The target was a bacterial GAD-related domain-containing protein, possibly a single domain of it. Its binding site combined a hydrophobic surface, formed by several strands and a helix, with a scattering of acidic and basic side chains.

Target sequence: MLKDFTKVADMLQEVIEKYKEQVPAELLQIWQEDGLGAFLDGYLKVINPDDYLELLQDSYFRGDVAFPMFITAFGDIITWEKNEFVGIVKYNLQDCDIILKKFKIFSSVFR

The starting design, a helical minibinder of 64 residues: ETLLEIIEKLKKREKKNDPEMGKRFEVMEKEMKSAKSGKEKFLILTDPKYSENLRVMIEWLEEQ

This is the structural model for those sequences.
Amino acid sequence: MLKDFTKVADMLQEVIEKYKEQVPAELLQIWQEDGLGAFLDGYLKVINPDDYLELLQDSYFRGDVAFPMFITAFGDIITWEKNEFVGIVKYNLQDCDIILKKFKIFSSVFR
Amino acid sequence: ETLLEIIEKLKKREKKNDPEMGKRFEVMEKEMKSAKSGKEKFLILTDPKYSENLRVMIEWLEEQ
């Protein structure tokens, strides 16, 4: 459960069911316990992946192995890639990076 | 293992192996320790000046 979450809506149960085997367990828990909304003082948003998959696939060269988890306040997409890495697609800079391996380590900064 | 624990381990390792990289981890460690919120920690983690630190951290994690 995220400490500073401003909820907008529940995540659709059909989205949870569709993606439950493709996402980190910690993201699934966020979807179930917190839902859609903003955290980190509004800097990050939990999004519905279905709203961003086409953009990611059309704009990012690893889009076929990248899953959109969050967006930043600047419109960058935080991705889960190859079921292993946390990445960021920075549209303003036309750049991308791998931030870390393992979602649990990455998400430790939220706690 | 937490993010800070990994940074501390790599600071110590790299001071012996590559002093310039050790200094980069020392800077990252100081900034991460003084961060007061998850937002500040996230901004440090995504700051381009730490790109090399992150590559070394990923390589270390793959070796474990």

Nothing was measured: all structures and effects on binding were computed. Each variant was made from the best design so far, called the template.

The first variant combined Glu1→Lys, Leu3→Met, Thr46→Asp and Pro48→Val in the binder, and the verdict was much weaker predicted binding. In the template, Leu3 had rested on target Ile105 and Thr46 on target Ile99. The variant could not be placed reliably. A charge beside Ile99 may have been costly, but no substitution could be blamed individually.

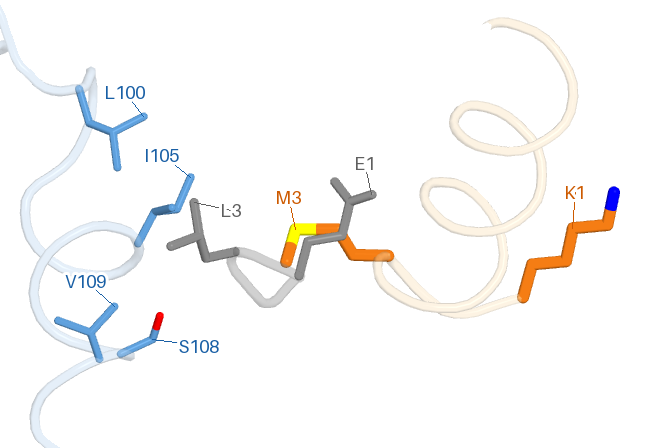
Leu3→Met and Glu1→Lys, overlaid on the template's pose near target Ile105 and Ser108, with old side chains gray, new ones orange and target residues blue. Throughout, dashed lines are the polar contacts of just the one model drawn; the text follows the consensus of the predictions, so the two can differ.

For Leu43→Lys, the computed call was roughly flat binding. Leucine had packed against target Tyr43, whereas lysine found no lasting partner, and binder Leu54 lost its contact with target Ile99. Neither contact seemed essential. The template stayed as it was.

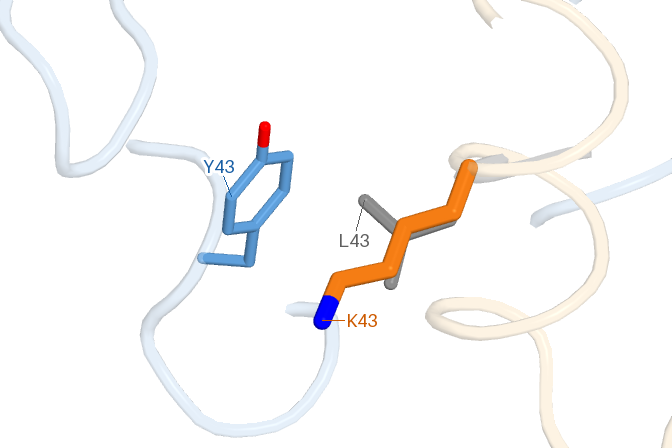
Leu43→Lys beside target Tyr43.

The binder bearing Ile6→Val was predicted to engage the target more tightly than the template did. Both side chains reached from the first helix to target Ile105, but with valine, binder Thr2 met target Ser108, while binder Leu3 gained a backbone hydrogen bond to Ser108 and contact with target Val109. Removing one carbon may have let the helix settle closer. This variant became the template.

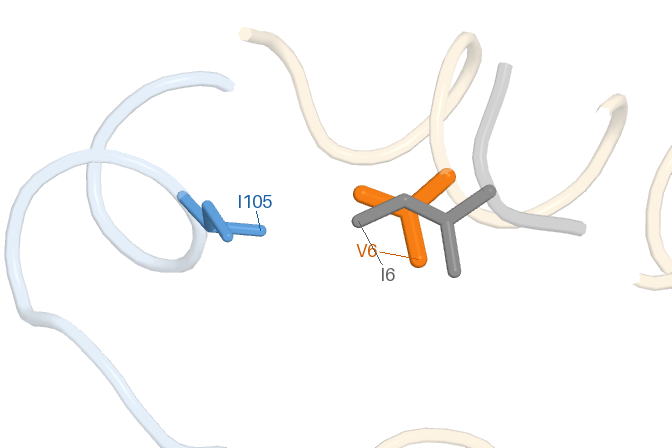
Ile6→Val against target Ile105.

With Leu3→Lys, Phe42→Leu, Ile58→Met and Leu61→Val, modelled binding weakened greatly relative to the template. No dependable complex emerged. All four original residues had made hydrophobic contacts, notably Phe42, which sat among target Leu40, Tyr43, Leu44 and Phe106. Together, the substitutions probably disturbed too much of that fit.

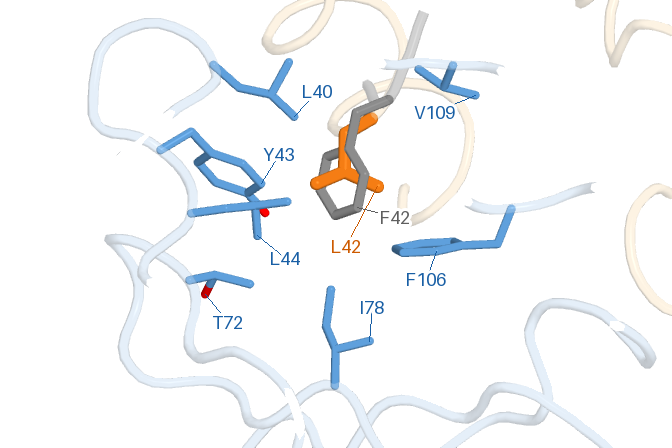
Phe42→Leu among target Leu40, Tyr43, Leu44 and Phe106.

The predicted effect of Glu1→Gln, Thr2→Ser, Leu43→Glu and Ile58→Leu on binding was strongly negative. Thr2 had lain against target Ser108, Leu43 against target Tyr43, and Ile58 against target Ile98 and Leu100. With the variant's placement uncertain, contacts could not identify the cause.

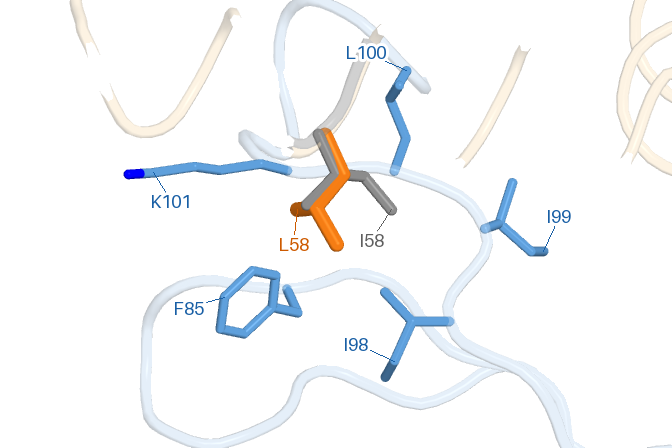
Ile58→Leu, overlaid on the template's pose near target Ile98 and Leu100.

The verdict on Ser51→Arg was that predicted binding held about steady. Serine, in the fourth helix, had lacked a consistent partner, while arginine formed salt bridges with target Asp95 and Asp97. It also approached target Lys90, whose positive charge may have offset the gain. The substitution was not kept.

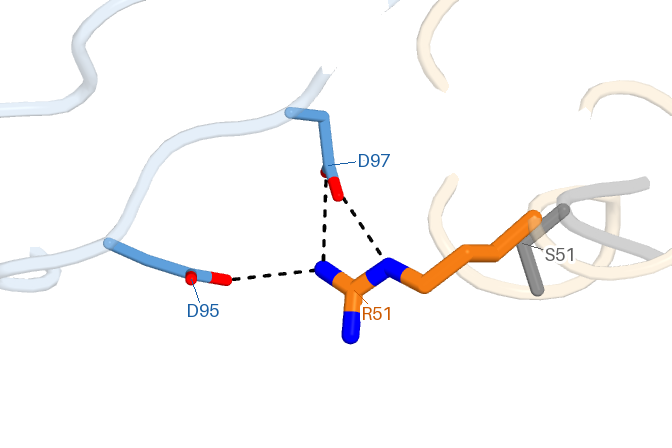
Ser51→Arg near target Asp95 and Asp97.

The call for Leu3→Arg was a steep fall in expected binding. Leucine had nestled against target Ile105 and Val109, and the arginine variant had no trustworthy bound position. That nonpolar patch probably could not compensate a charged group for the water it would have to shed.

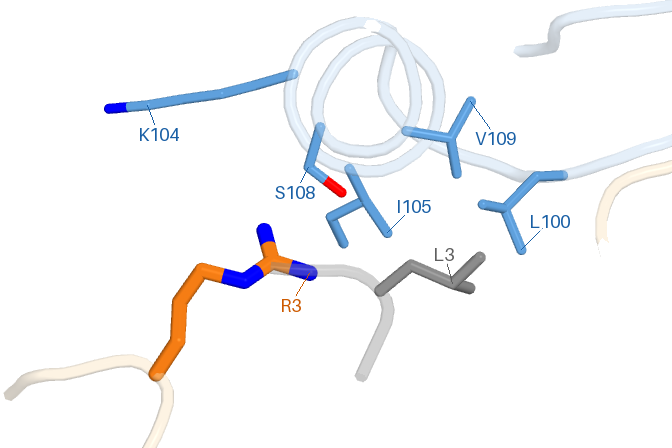
Leu3→Arg, overlaid on the template's pose near target Ile105, Ser108 and Val109.

Carrying Leu43→Trp, the binder was predicted to hold the target less tightly than the template did. Tryptophan kept leucine's contact with target Tyr43, and binder Lys39 gained a salt bridge to target Asp41, so the contacts did not explain the decline.

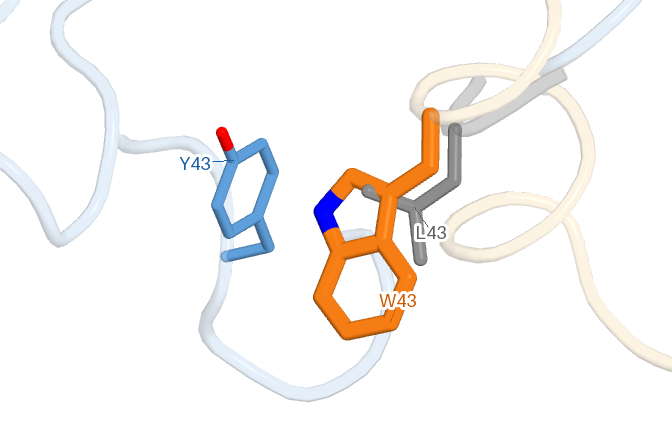
Leu43→Trp beside target Tyr43.

With Leu54→Asn, computed binding improved greatly relative to the template. Leucine had pressed on target Ile99, but asparagine only grazed it, and binder Ile58, one turn along the fourth helix, gained contact with target Phe85. Easing the contact at position 54 may have let the helix sit better on the target's strands. This variant became the template.

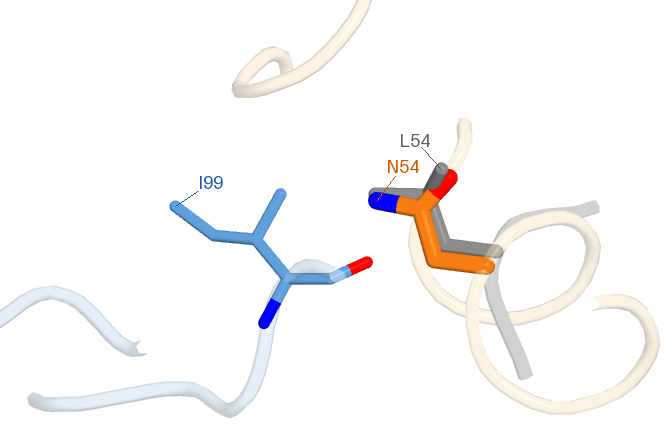
Leu54→Asn beside target Ile99.

The modelled effect of Gly38→Phe on binding was negative. Glycine, in the third helix, had scarcely reached target Leu40 and Val109, whereas the ring lay against target Val109, Phe110 and Arg111. The added contact did not account for the loss, although the extra bulk may have been awkward to accommodate.

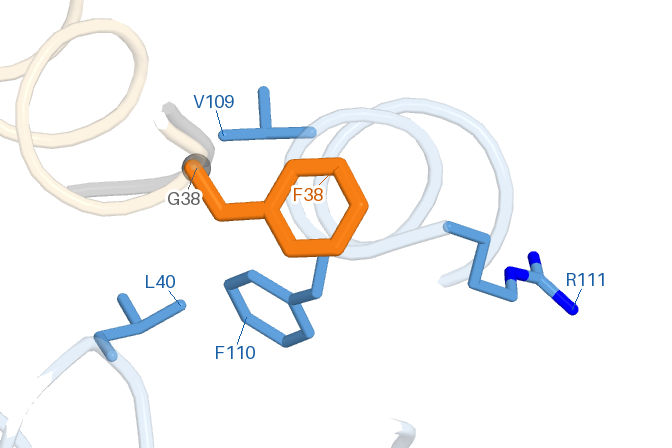
Gly38→Phe near target Leu40, Val109, Phe110 and Arg111.

For Thr2→Asp, Lys41→Arg, Asn54→Leu and Ile58→Ala, the verdict was far worse predicted binding. Asp2 loosened its contact with target Ser108, Arg41 added hydrogen bonds to the target's backbone, and Leu54 returned to target Ile99, which binder Thr46 left. Ala58 surrendered most of isoleucine's packing against target Phe85, Ile98, Leu100 and Lys101. That loss and the reversal at position 54 were plausible causes, though this variant could not separate them.

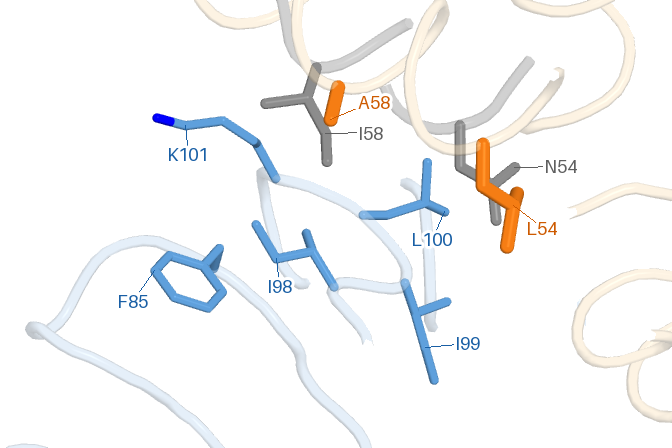
Ile58→Ala and Asn54→Leu near target Phe85, Ile98, Ile99 and Leu100.

The call for Gly38→Val, Asn54→Trp, Ile58→Tyr and Glu62→Trp was that expected binding dropped sharply. Gly38 and Asn54 had only skimmed the target, while Ile58 and Glu62 had both met target Phe85 and Lys101. Every replacement was larger, which suggested crowding, but there was no reliable complex to confirm it.

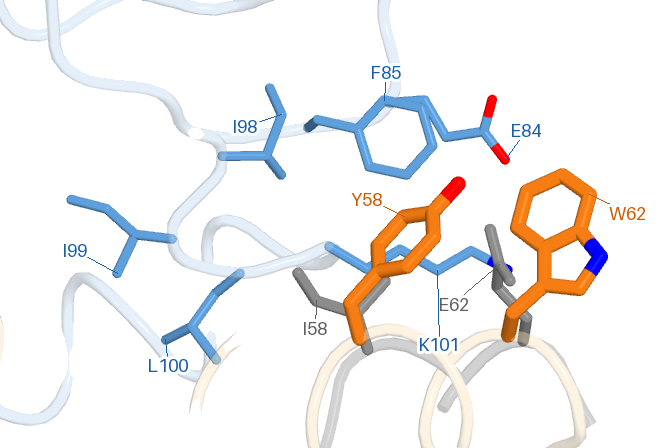
Ile58→Tyr and Glu62→Trp near target Glu84, Phe85 and Lys101.

The binder bearing Thr2→Asp, Glu31→Ala, Lys41→Arg and Ser51→Arg was predicted to engage the target more tightly than the template did. Arg41 preserved lysine's packing on target Val109 and added hydrogen bonds to the backbone of target Val109 and Arg111. Arg51 replaced the hydrogen bond that serine now made to target Asp97 with salt bridges to Asp95 and Asp97, and binder Thr46 gained a backbone hydrogen bond to target Lys90. Asp2 made only glancing contact, and position 31 had no stable partner before or after. The arginines offered a plausible explanation, but Ser51→Arg alone had been neutral earlier, and no single substitution could take the credit. All four entered the template.

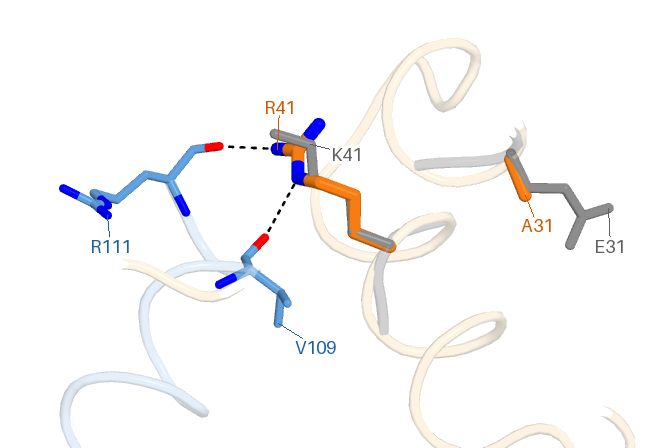
Lys41→Arg and Glu31→Ala, shown with target Val109 and Arg111.

With Leu45→Trp, modelled binding weakened severely relative to the template. Leucine had fitted against target Ile99 and Phe106. Tryptophan also reached target Leu100 and Val109 and hydrogen-bonded to the Ile99 backbone, but binder Arg41 lost its hold on Val109, and binder Lys39 left target Leu40. The large ring apparently gained contacts at the expense of its neighbours in the third helix.

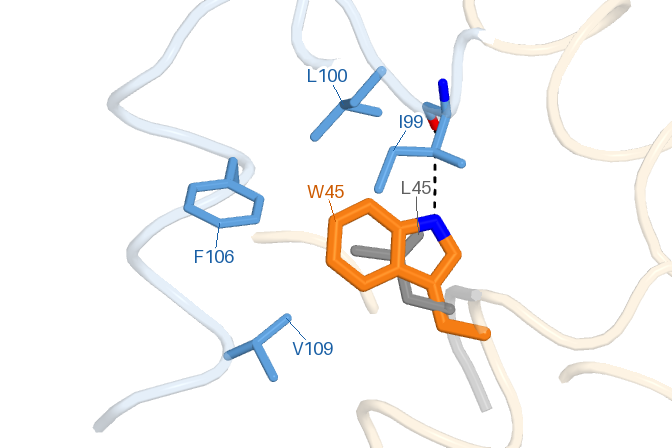
Leu45→Trp among target Ile99, Leu100, Phe106 and Val109.

The computed effect of Glu62→Asp on binding was about neutral. The shorter acid gave up contact with target Phe85 and formed a salt bridge with target Lys101, while remaining near the like charge of target Glu84. Binder Asn54 gained a hydrogen bond to the backbone of target Ile99. Gains and losses seemed to cancel, and the template kept Glu62.

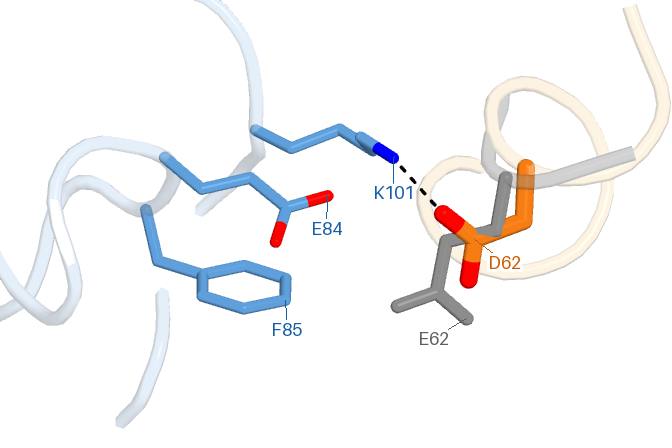
Glu62→Asp near target Glu84, Phe85 and Lys101.

The verdict on Arg41→Glu was that predicted binding worsened. Glutamate still touched target Val109, but arginine's hydrogen bonds disappeared, and binder Leu45 lost contact with target Ile99. A carboxylate cannot donate hydrogen bonds to backbone carbonyls, which likely contributed.

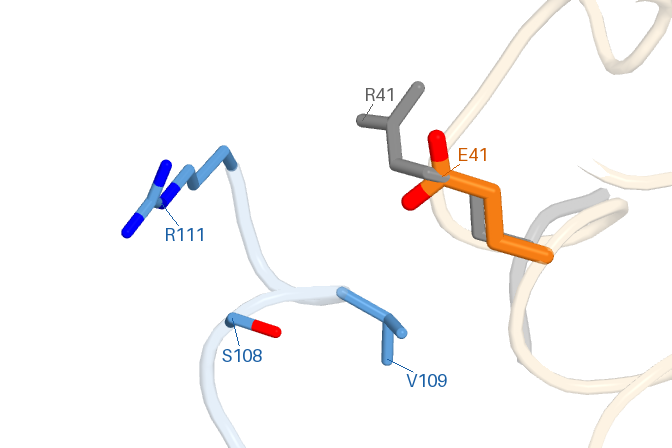
Arg41→Glu near target Ser108, Val109 and Arg111.

For Pro48→Ala, Arg51→Pro, Leu61→Phe and Glu62→Thr, the call was much lower expected binding. The bound arrangement was uncertain. Proline removed the charge that had paired with target Asp95 and Asp97 and could have distorted the helix, while phenylalanine may have overfilled leucine's place against target Lys101 and Ile105. Neither effect was isolated.

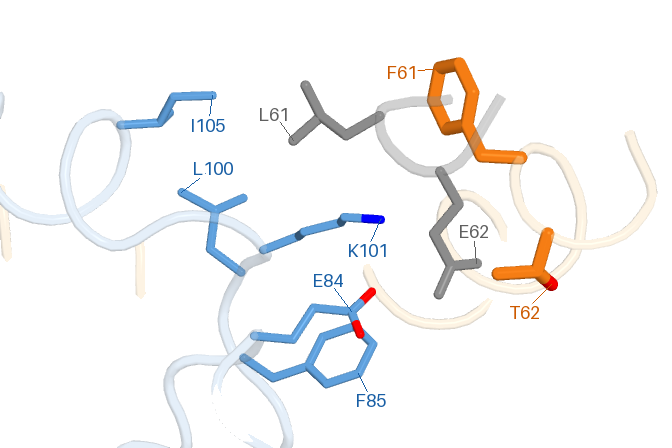
Leu61→Phe and Glu62→Thr, overlaid on the template's pose near target Phe85, Lys101 and Ile105.

Carrying Leu45→Arg, the binder was predicted to hold the target far less tightly than the template did. No convincing complex was obtained. As with tryptophan, a larger side chain probably fitted poorly against target Ile99 and Phe106, here with the added cost of burying a charge.

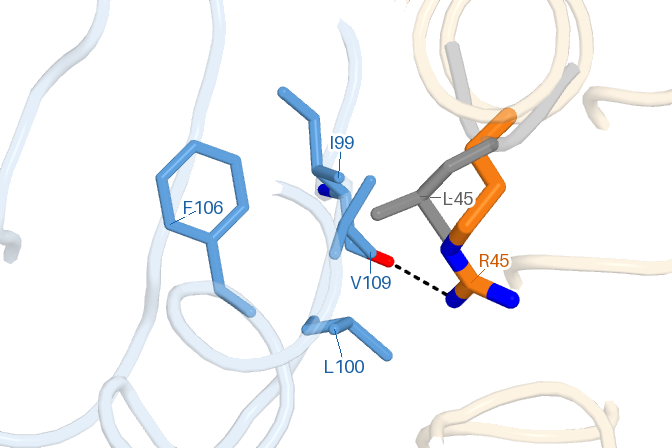
Leu45→Arg near target Ile99, Leu100, Phe106 and Val109.

The best design overall carried Thr2→Asp, Ile6→Val, Glu31→Ala, Lys41→Arg, Ser51→Arg and Leu54→Asn. Its interface was modelled with confidence, and its predicted binding was far better than that of the starting design.

Final sequence: EDLLEVIEKLKKREKKNDPEMGKRFEVMEKAMKSAKSGKERFLILTDPKYRENNRVMIEWLEEQ

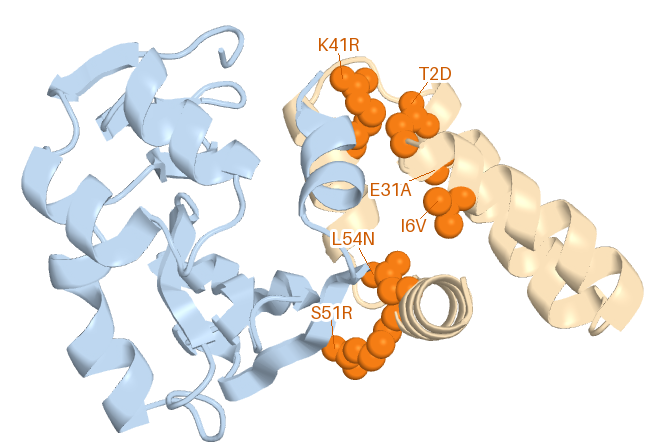
The final complex, with the target pale blue, the binder pale orange and side chains that differ from the start as orange spheres.

Against this target, the predictions favored a closely fitted hydrophobic core. Binder Phe42 lay among target Leu40, Tyr43, Leu44, Thr72, Ile78 and Phe106, with binder Leu45 against target Ile99 and Phe106. Binder Leu3 and the compact Val6 covered target Ile105, while binder Ile58 and Leu61 extended the packing across target Phe85, Ile98, Leu100 and Lys101. Single substitutions supported the choices at positions 3, 6 and 45, whereas positions 42, 58 and 61 were changed only in groups.

Around that core, the predictions favored asparagine over leucine at binder position 54 and a hydrogen-bond donor such as arginine at 41. Arginine at 51 complemented the target's aspartates, though it showed no benefit alone. The changes to avoid were arginine at 3 or 45, glutamate at 41, and large aromatic rings at 38, 43 or 45, which lowered predicted binding even when they brought new contacts.